The target is a HIT family protein from the Terrabacteria group.

Target sequence: MNDCIFCKIIKGDIPSYTVYENDDVKAFLDTNPNADGHVLVVPKTHYENLFDTPDEMLTKMIDTIKTEIYPLLKEKLHVDGLTICQNNFHGQEVKHFHIHLIPRYKQDAFKCTFDESQVHPVADTYEKLKD

Starting nanobody, numbered sequentially along the chain: QVQLVESGGGLVQPGGSLRLSCAASGFSISNYFLTWVRQAPGKGPEWIADIFGNEPRIRDDSTKGRFTISRDNAKNTLYLQMTSLKPEDTALYYCTALQLSGGLGGGLREYRGPGTQVTVSS

In silico complex, binder last:
């Protein structure tokens, strides 16, 4: 898309801190990171979300994470773990499919916080999902 | 609270020099994509230079070799050094700061200053 910031990064119109790139996948540092080594992994073809992304591309992206990017993070940053997140629709700020790789370090304080007042008894939710 | 404020413009003779400053407050410029844009009367905006990290770029051929973009993260300030100024450099000069990604759950940020006038005339 002409207005997509990630497409502009892929084309080189806007710079990035690229950590890995092949014909299908580009990986670059998030400039507002949740941890040192926070990487965004994007397909070079513009797909908006997980549900728009072909399974073949998903496979290439996951393979790239496993074989190229995580080993780099472990070797260079000595990461103790990896949290992988992917947002779709609400919560997705850039409408170009991307996977967050968030390194974990011993004694980090990584925490997700939600408004618990909007969470109902599990049995009630289950009943809505049946049928 | 959050703002960009340009300074250093003014009236200058052809062949002269100016240094524009863009001071940021309320956020750190360190990880932002920073630009200088100018807009002359009756013309659209021109993206003349940008810097990301320590990698400056001059985007406009007419200013190449005459303008230099730089930043000082400790002073939270972006600069544009202009030399060999010409009447066609007369414009409103403003800076922008773009956050290229917002982290997990964060929104993107884009800021623009009000600009400083540069007038090159005898």
């Amino acid at each position: 898309m002409n207005d997509c910031i990630f497409c502009k990064i892929i084309k080189g119109d806007i710079p990035s801190y690229t950590v890995y790139e092949n014909d299908d996948v580009k990986a670059f540092l998030d400039t507002n990171p949740n941890a040192d080594g926070h990487v965004l992994v994007v397909p070079k073809t513009h797909y908006e979300n997980l549900f728009d992304t072909p399974d073949e591309m998903l496979t290439k992206m996951i393979d790239t994470i496993k074989t190229e990017i995580y080993p780099l993070l472990k070797e260079k940053l000595h990461v103790d773990g990896l949290t992988i997140c992917q947002n779709n629709f609400h919560g997705q700020e850039v409408k170009h499919f991307h996977i967050h790789l968030i390194p974990r370090y011993k004694q980090d304080a990584f925490k997700c916080t939600f408004d618990e007042s909007q969470v109902h008894p599990v049995a009630d939710t289950y009943e809505k999902l049946k049928d | 609270q959050v703002q960009l404020v340009e300074s250093g413009g003014g009236l200058v003779q052809p062949g002269g020099s100016l240094r524009l400053s863009c001071a940021a407050s309320g956020f750190s410029i360190s990880n932002y994509f920073l630009t200088w844009v100018r807009q002359a009367p009756g013309k659209g905006p021109e993206w003349i230079a940008d810097i990301f990290g320590n990698e400056p770029r001059i985007r406009d051929d007419s200013t190449k070799g005459r303008f230099t973009i730089s930043r000082d993260n400790a002073k939270n300030t972006l600069y544009l050094q202009m030399t060999s100024l010409k009447p066609e450099d007369t414009a409103l000069y403003y800076c922008t700061a773009l956050q290229l990604s917002g982290g997990l759950g964060g929104g993107l940020r884009e800021y623009r200053g009000p600009g400083t006038q540069v007038t090159v005339s005898s």

All structures and outcomes here come from computation, not from experiment.

## Round 1

Does the N31M, F52W, G103Y nanobody show enhanced predicted affinity over the reference, the best design so far?

Prediction: No, greatly diminished. In the starting binder, N31 hydrogen-bonds to target T31, F52 rests against target P15, S16, Y17 and T31, and the G103 backbone bonds to target D30. The variant cannot be placed reliably. Added bulk may be responsible, but no single mutation can be blamed.

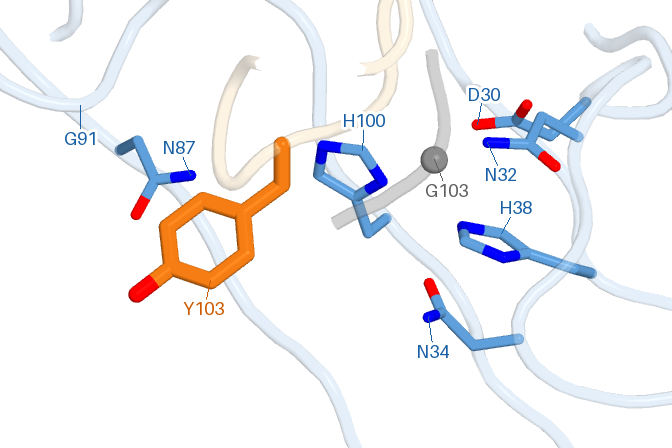
G103Y overlaid on the earlier pose near target D30, N32 and N34, with the old side chain gray, the new orange and target residues blue. Here and below, any dashes link polar atoms that lie close in one sampled model; the text goes by what most predictions agree on, which may be fewer bonds.

## Round 2

Does F52T weaken or strengthen the modelled association?

Prediction: Weakens it sharply. The CDR2 phenylalanine covers target P15 through Y17, and with threonine no dependable binding mode emerges. The small, polar side chain probably cannot cover this partly hydrophobic patch.

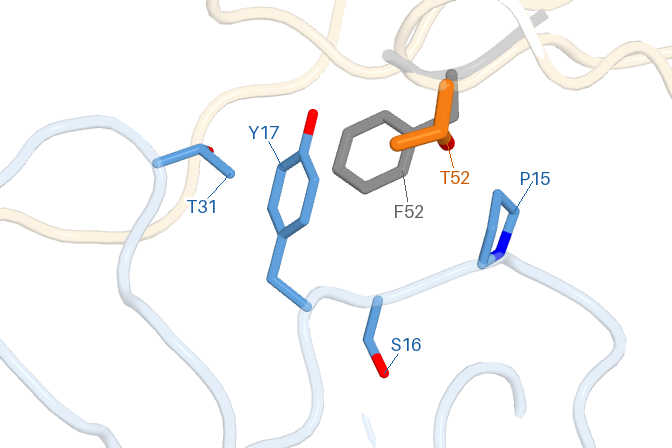
F52T beside target P15, S16, Y17 and T31.

## Round 3

Good or bad for predicted binding: N31G, G107L and L108F?

Prediction: Very bad. In the reference, binder N31 meets target T31, while in CDR3, G107 grazes target E93 and L108 leans on target V94. The variant's position is uncertain, so lost contact and crowding are both possible causes.

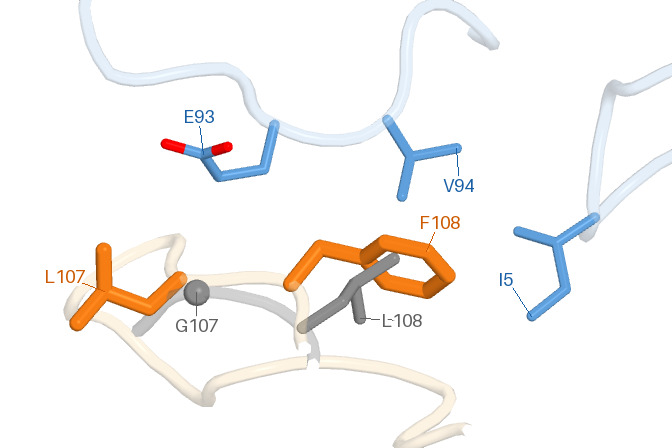
L108F and G107L near target I5, E93 and V94.

## Round 4

Does S101G enhance computed affinity over the reference?

Prediction: Yes, and the variant becomes the reference. This CDR3 serine hydrogen-bonds to target D30 and T31, which glycine only brushes. Binder N31 also loses its bond to target T31, but binder R59 gains one to the target D13 backbone, and binder L108 reaches target I5. Glycine may let the loop settle in a way that outweighs the lost bonds.

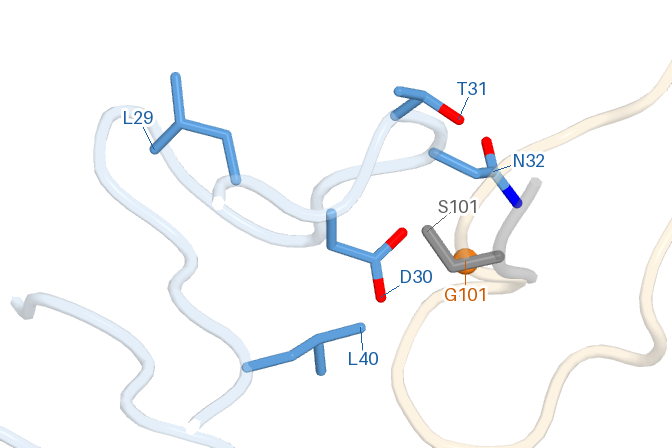
S101G among target D30, T31, N32 and L40.

## Round 5

Is F33Y expected to weaken or strengthen the association?

Prediction: Neither, so the reference keeps F33. Both rings at this CDR1 position lie against target I14 and P15, and tyrosine's hydroxyl adds no new contact.

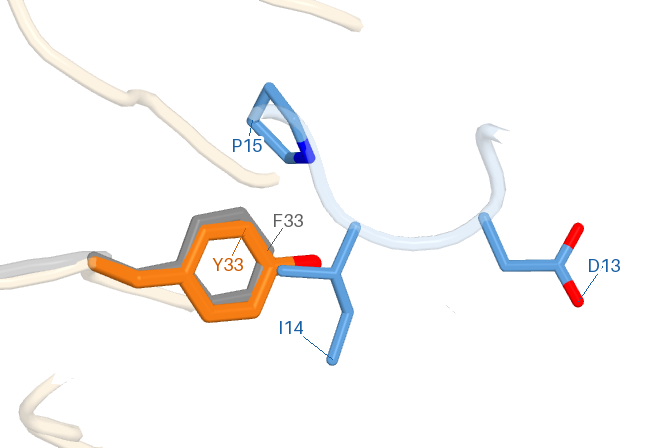
F33Y beside target D13, I14 and P15.

## Round 6

Good or bad for modelled binding: N31R, R57L and G103S?

Prediction: Very bad. In the reference, binder N31 touches target T31, binder R57 bonds to the backbone of target G12 and D13, and binder G103 bonds to target D30. No convincing complex emerges for the variant. Leucine cannot supply arginine's hydrogen bonds, though the other mutations may matter too.

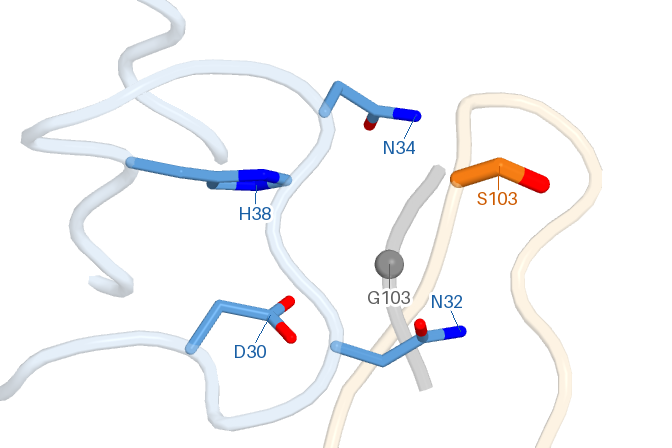
G103S near target D30, N32, N34 and H38.

## Round 7

Does L100G show enhanced predicted affinity?

Prediction: No, diminished. This CDR3 leucine nestles against target I5, I9 and I14. Glycine leaves the binder's placement unclear, probably because it has no side chain to bury against these isoleucines.

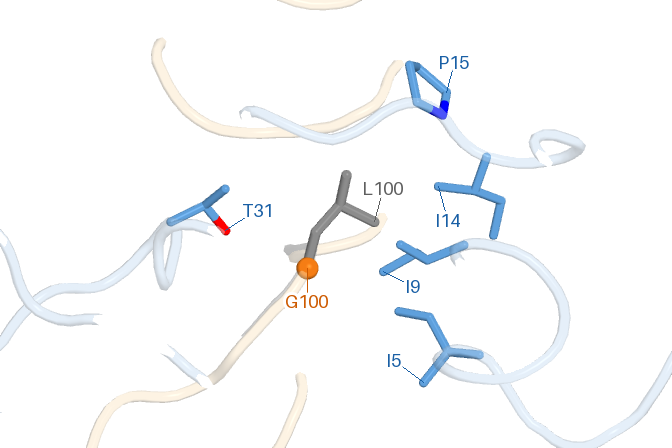
L100G facing target I5, I9, I14 and T31.

## Round 8

Do L98I, Q99L and G107N weaken or strengthen the computed association?

Prediction: They weaken it. Binder L99 keeps glutamine's contact with target N32 and adds target T31, to which binder N31 bonds again. Binder N107, like the glycine, only skims target E93. However, binder I98 and L108 both stop packing against target I5, a hydrophobic loss that may outweigh the gains.

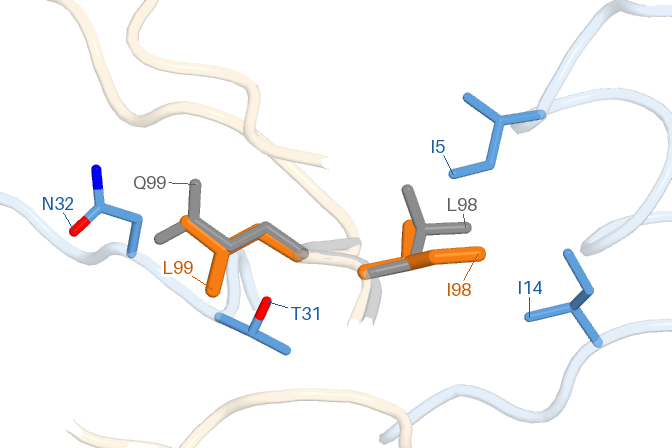
Q99L and L98I near target I5, I14, T31 and N32.

## Round 9

Good or bad for predicted binding: F52L with R109K?

Prediction: Good, and both enter the reference. Binder L52 gives up target T31 but still covers target P15 through Y17. The binder's G53 backbone now bonds to target Y17, and its R57 rests on target P15, suggesting that leucine lets CDR2 fit more closely. Neither residue at binder position 109 makes lasting target contact, so F52L is the likelier cause, although it is not tested alone.

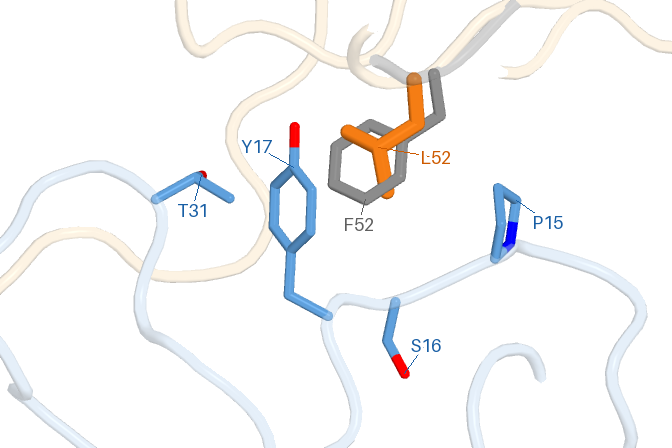
F52L beside target P15, S16, Y17 and T31.

## Round 10

Do F33Y and L52F enhance modelled affinity over the reference?

Prediction: No, they diminish it. Binder Y33 still meets target I14 and P15. Binder F52 regains target T31, but the bond from binder G53 to target Y17 disappears. Since F33Y alone is neutral in round 5, suspicion falls on L52F.

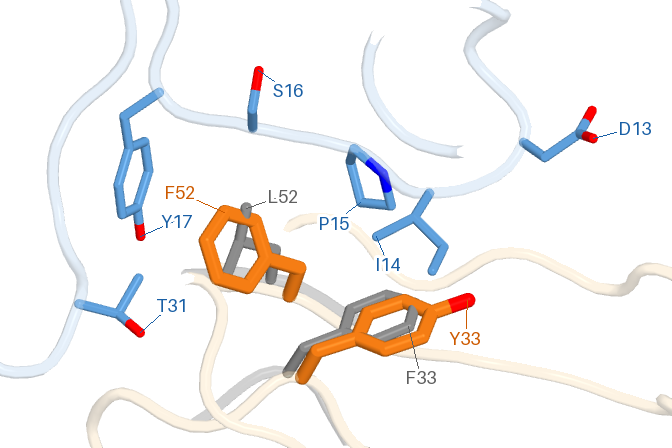
L52F and F33Y along target D13 through Y17 and T31.

## Round 11

Do F33K and G101I weaken or strengthen the predicted association?

Prediction: They weaken it severely. In the reference, binder F33 covers target I14 and P15, and binder G101 lies lightly against target D30 through N32 and L40. The variant has no trustworthy placement. A charge on a hydrophobic patch or a branched side chain in a tight space could each explain this.

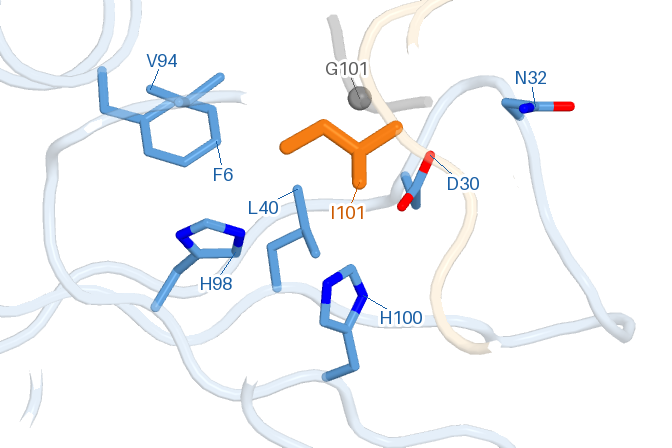
G101I among target D30, N32, L40 and H100.

## Round 12

Good or bad for computed binding: N31L, R57K and G106A?

Prediction: Very bad. Beforehand, binder N31 touches target T31, binder R57 engages target G12, D13 and P15, and binder G106 grazes target E93. The new contacts cannot be determined. Lysine keeps the charge but lacks arginine's broad hydrogen-bonding group, which is one possible cause among several.

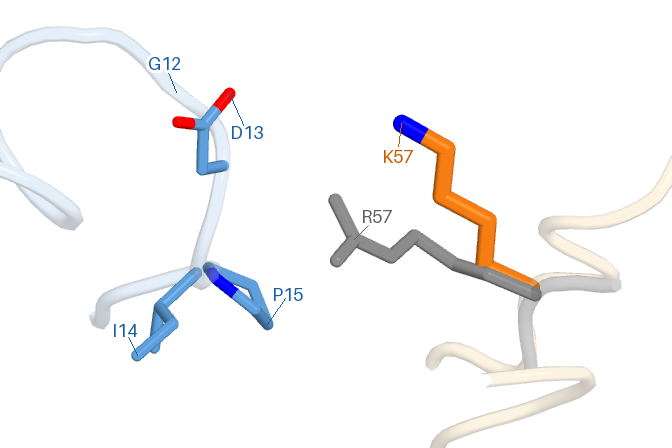
R57K beside target G12, D13, I14 and P15.

## Round 13

Does the L52Q, R57F variant show enhanced predicted affinity?

Prediction: No, greatly diminished. Glutamine brings a polar amide to target P15 through Y17, while phenylalanine cannot replace arginine's bonds to target G12 and D13. Either CDR2 mutation might explain why the model finds no reliable fit.

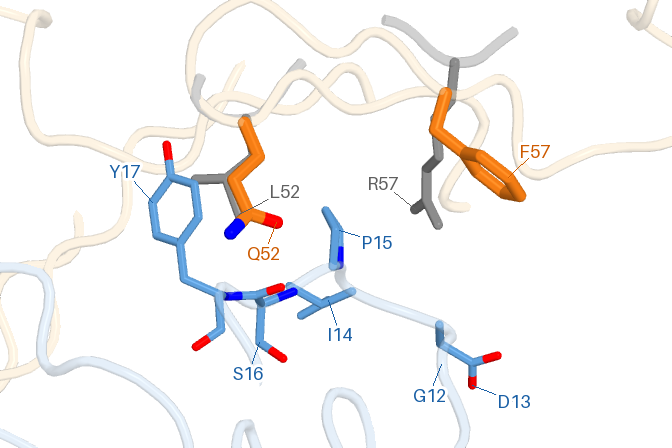
L52Q and R57F along target G12 through Y17.

## Round 14

Does G103H weaken or strengthen the modelled association?

Prediction: Weakens it greatly. The glycine backbone bonds to target D30 and N32. Histidine instead presses against target N32 and N34 and bonds to the latter. Binder G102 switches its bond from target N32 to D30, and binder L100 gains a backbone bond to target T31. Despite these new contacts, the loop's original arrangement appears to suit the site better.

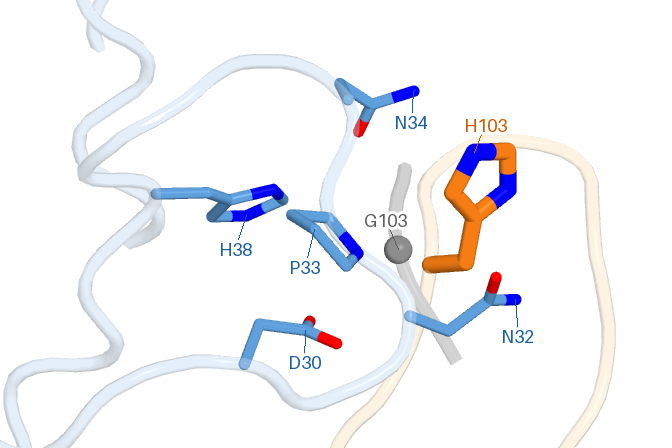
G103H near target D30, N32, P33 and N34.

## Round 15

Good or bad for predicted binding: Y32F, Q99G and G105F?

Prediction: Good, and all three join the reference. Binder F105 reaches target C112, where glycine has no stable contact. Binder G99 gives up packing against target N32, and binder position 32 stays out of steady contact. Binder N31 and L100 gain bonds to the target T31 backbone, and the binder's L104 backbone gains one to target N87. New packing and a more adaptable loop may both help, but their effects cannot be separated.

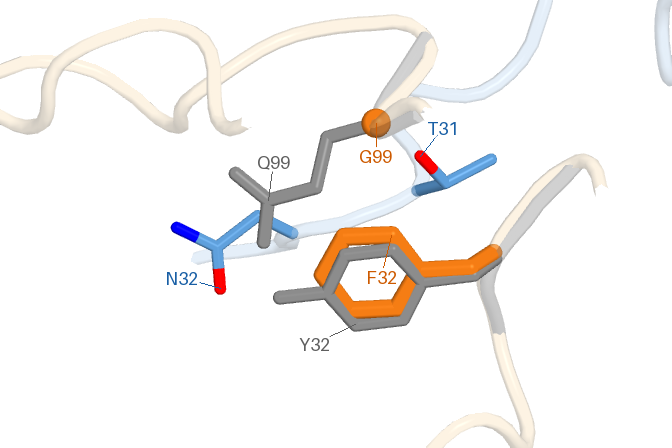
Q99G and Y32F near target T31 and N32.

## Round 16

Do L34M, L52F and F105Y enhance computed affinity over the reference?

Prediction: No, they diminish it. Binder position 34 has no lasting target contact either way, and binder Y105 still meets target C112. Binder F52 regains target T31, but binder G53 loses target Y17 and binder R57 loses target P15. The resemblance to round 10 again suggests L52F.

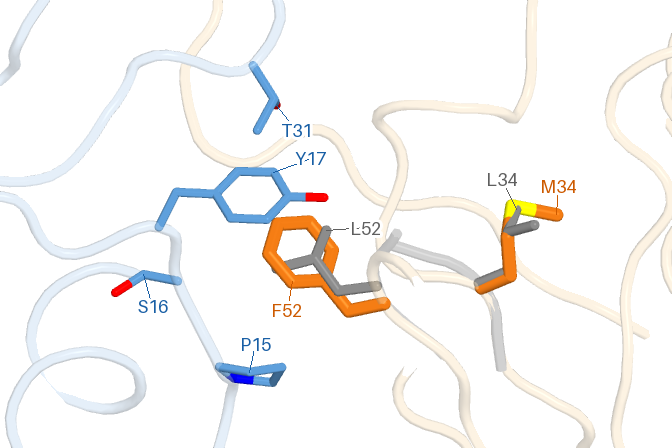
L52F and L34M with target P15, S16, Y17 and T31.

## What the target wants

The best design comes from round 15 and carries Y32F, F52L, Q99G, S101G, G105F and R109K. It is predicted to bind far better than the start, with moderate confidence in the modelled interface.

Final sequence: QVQLVESGGGLVQPGGSLRLSCAASGFSISNFFLTWVRQAPGKGPEWIADILGNEPRIRDDSTKGRFTISRDNAKNTLYLQMTSLKPEDTALYYCTALGLGGGLFGGLKEYRGPGTQVTVSS

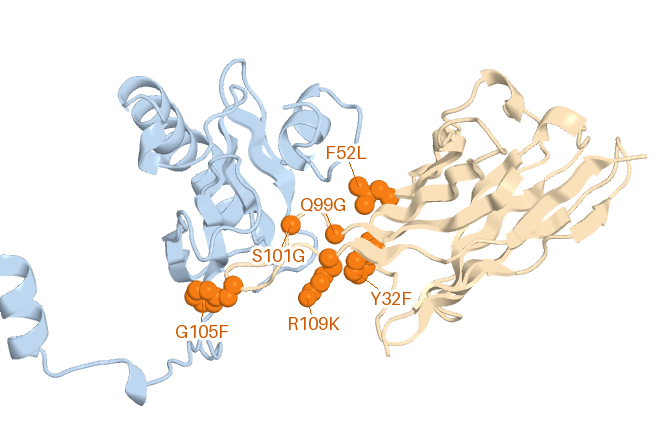
The final complex, with the target pale blue, the binder pale orange and side chains that differ from the start as orange spheres.

The predictions favor hydrophobic cover for target I5, I9, I14 and P15, supplied by binder F33, L98, L100 and L108, with tyrosine tolerated at 33. Binder L104 lies against target C85, H100 and I102, and binder F105 against target C112. In CDR2, they favor leucine at 52 and arginines at 57 and 59 that bond to the target D13 backbone.

In CDR3, they favor glycine at 101 and 103, in a stretch whose backbone bonds to target D30, T31, N32 and N34. They argue against a small polar residue or a return to phenylalanine at binder position 52, against removing the leucine side chain at 100, and against adding bulk at 103.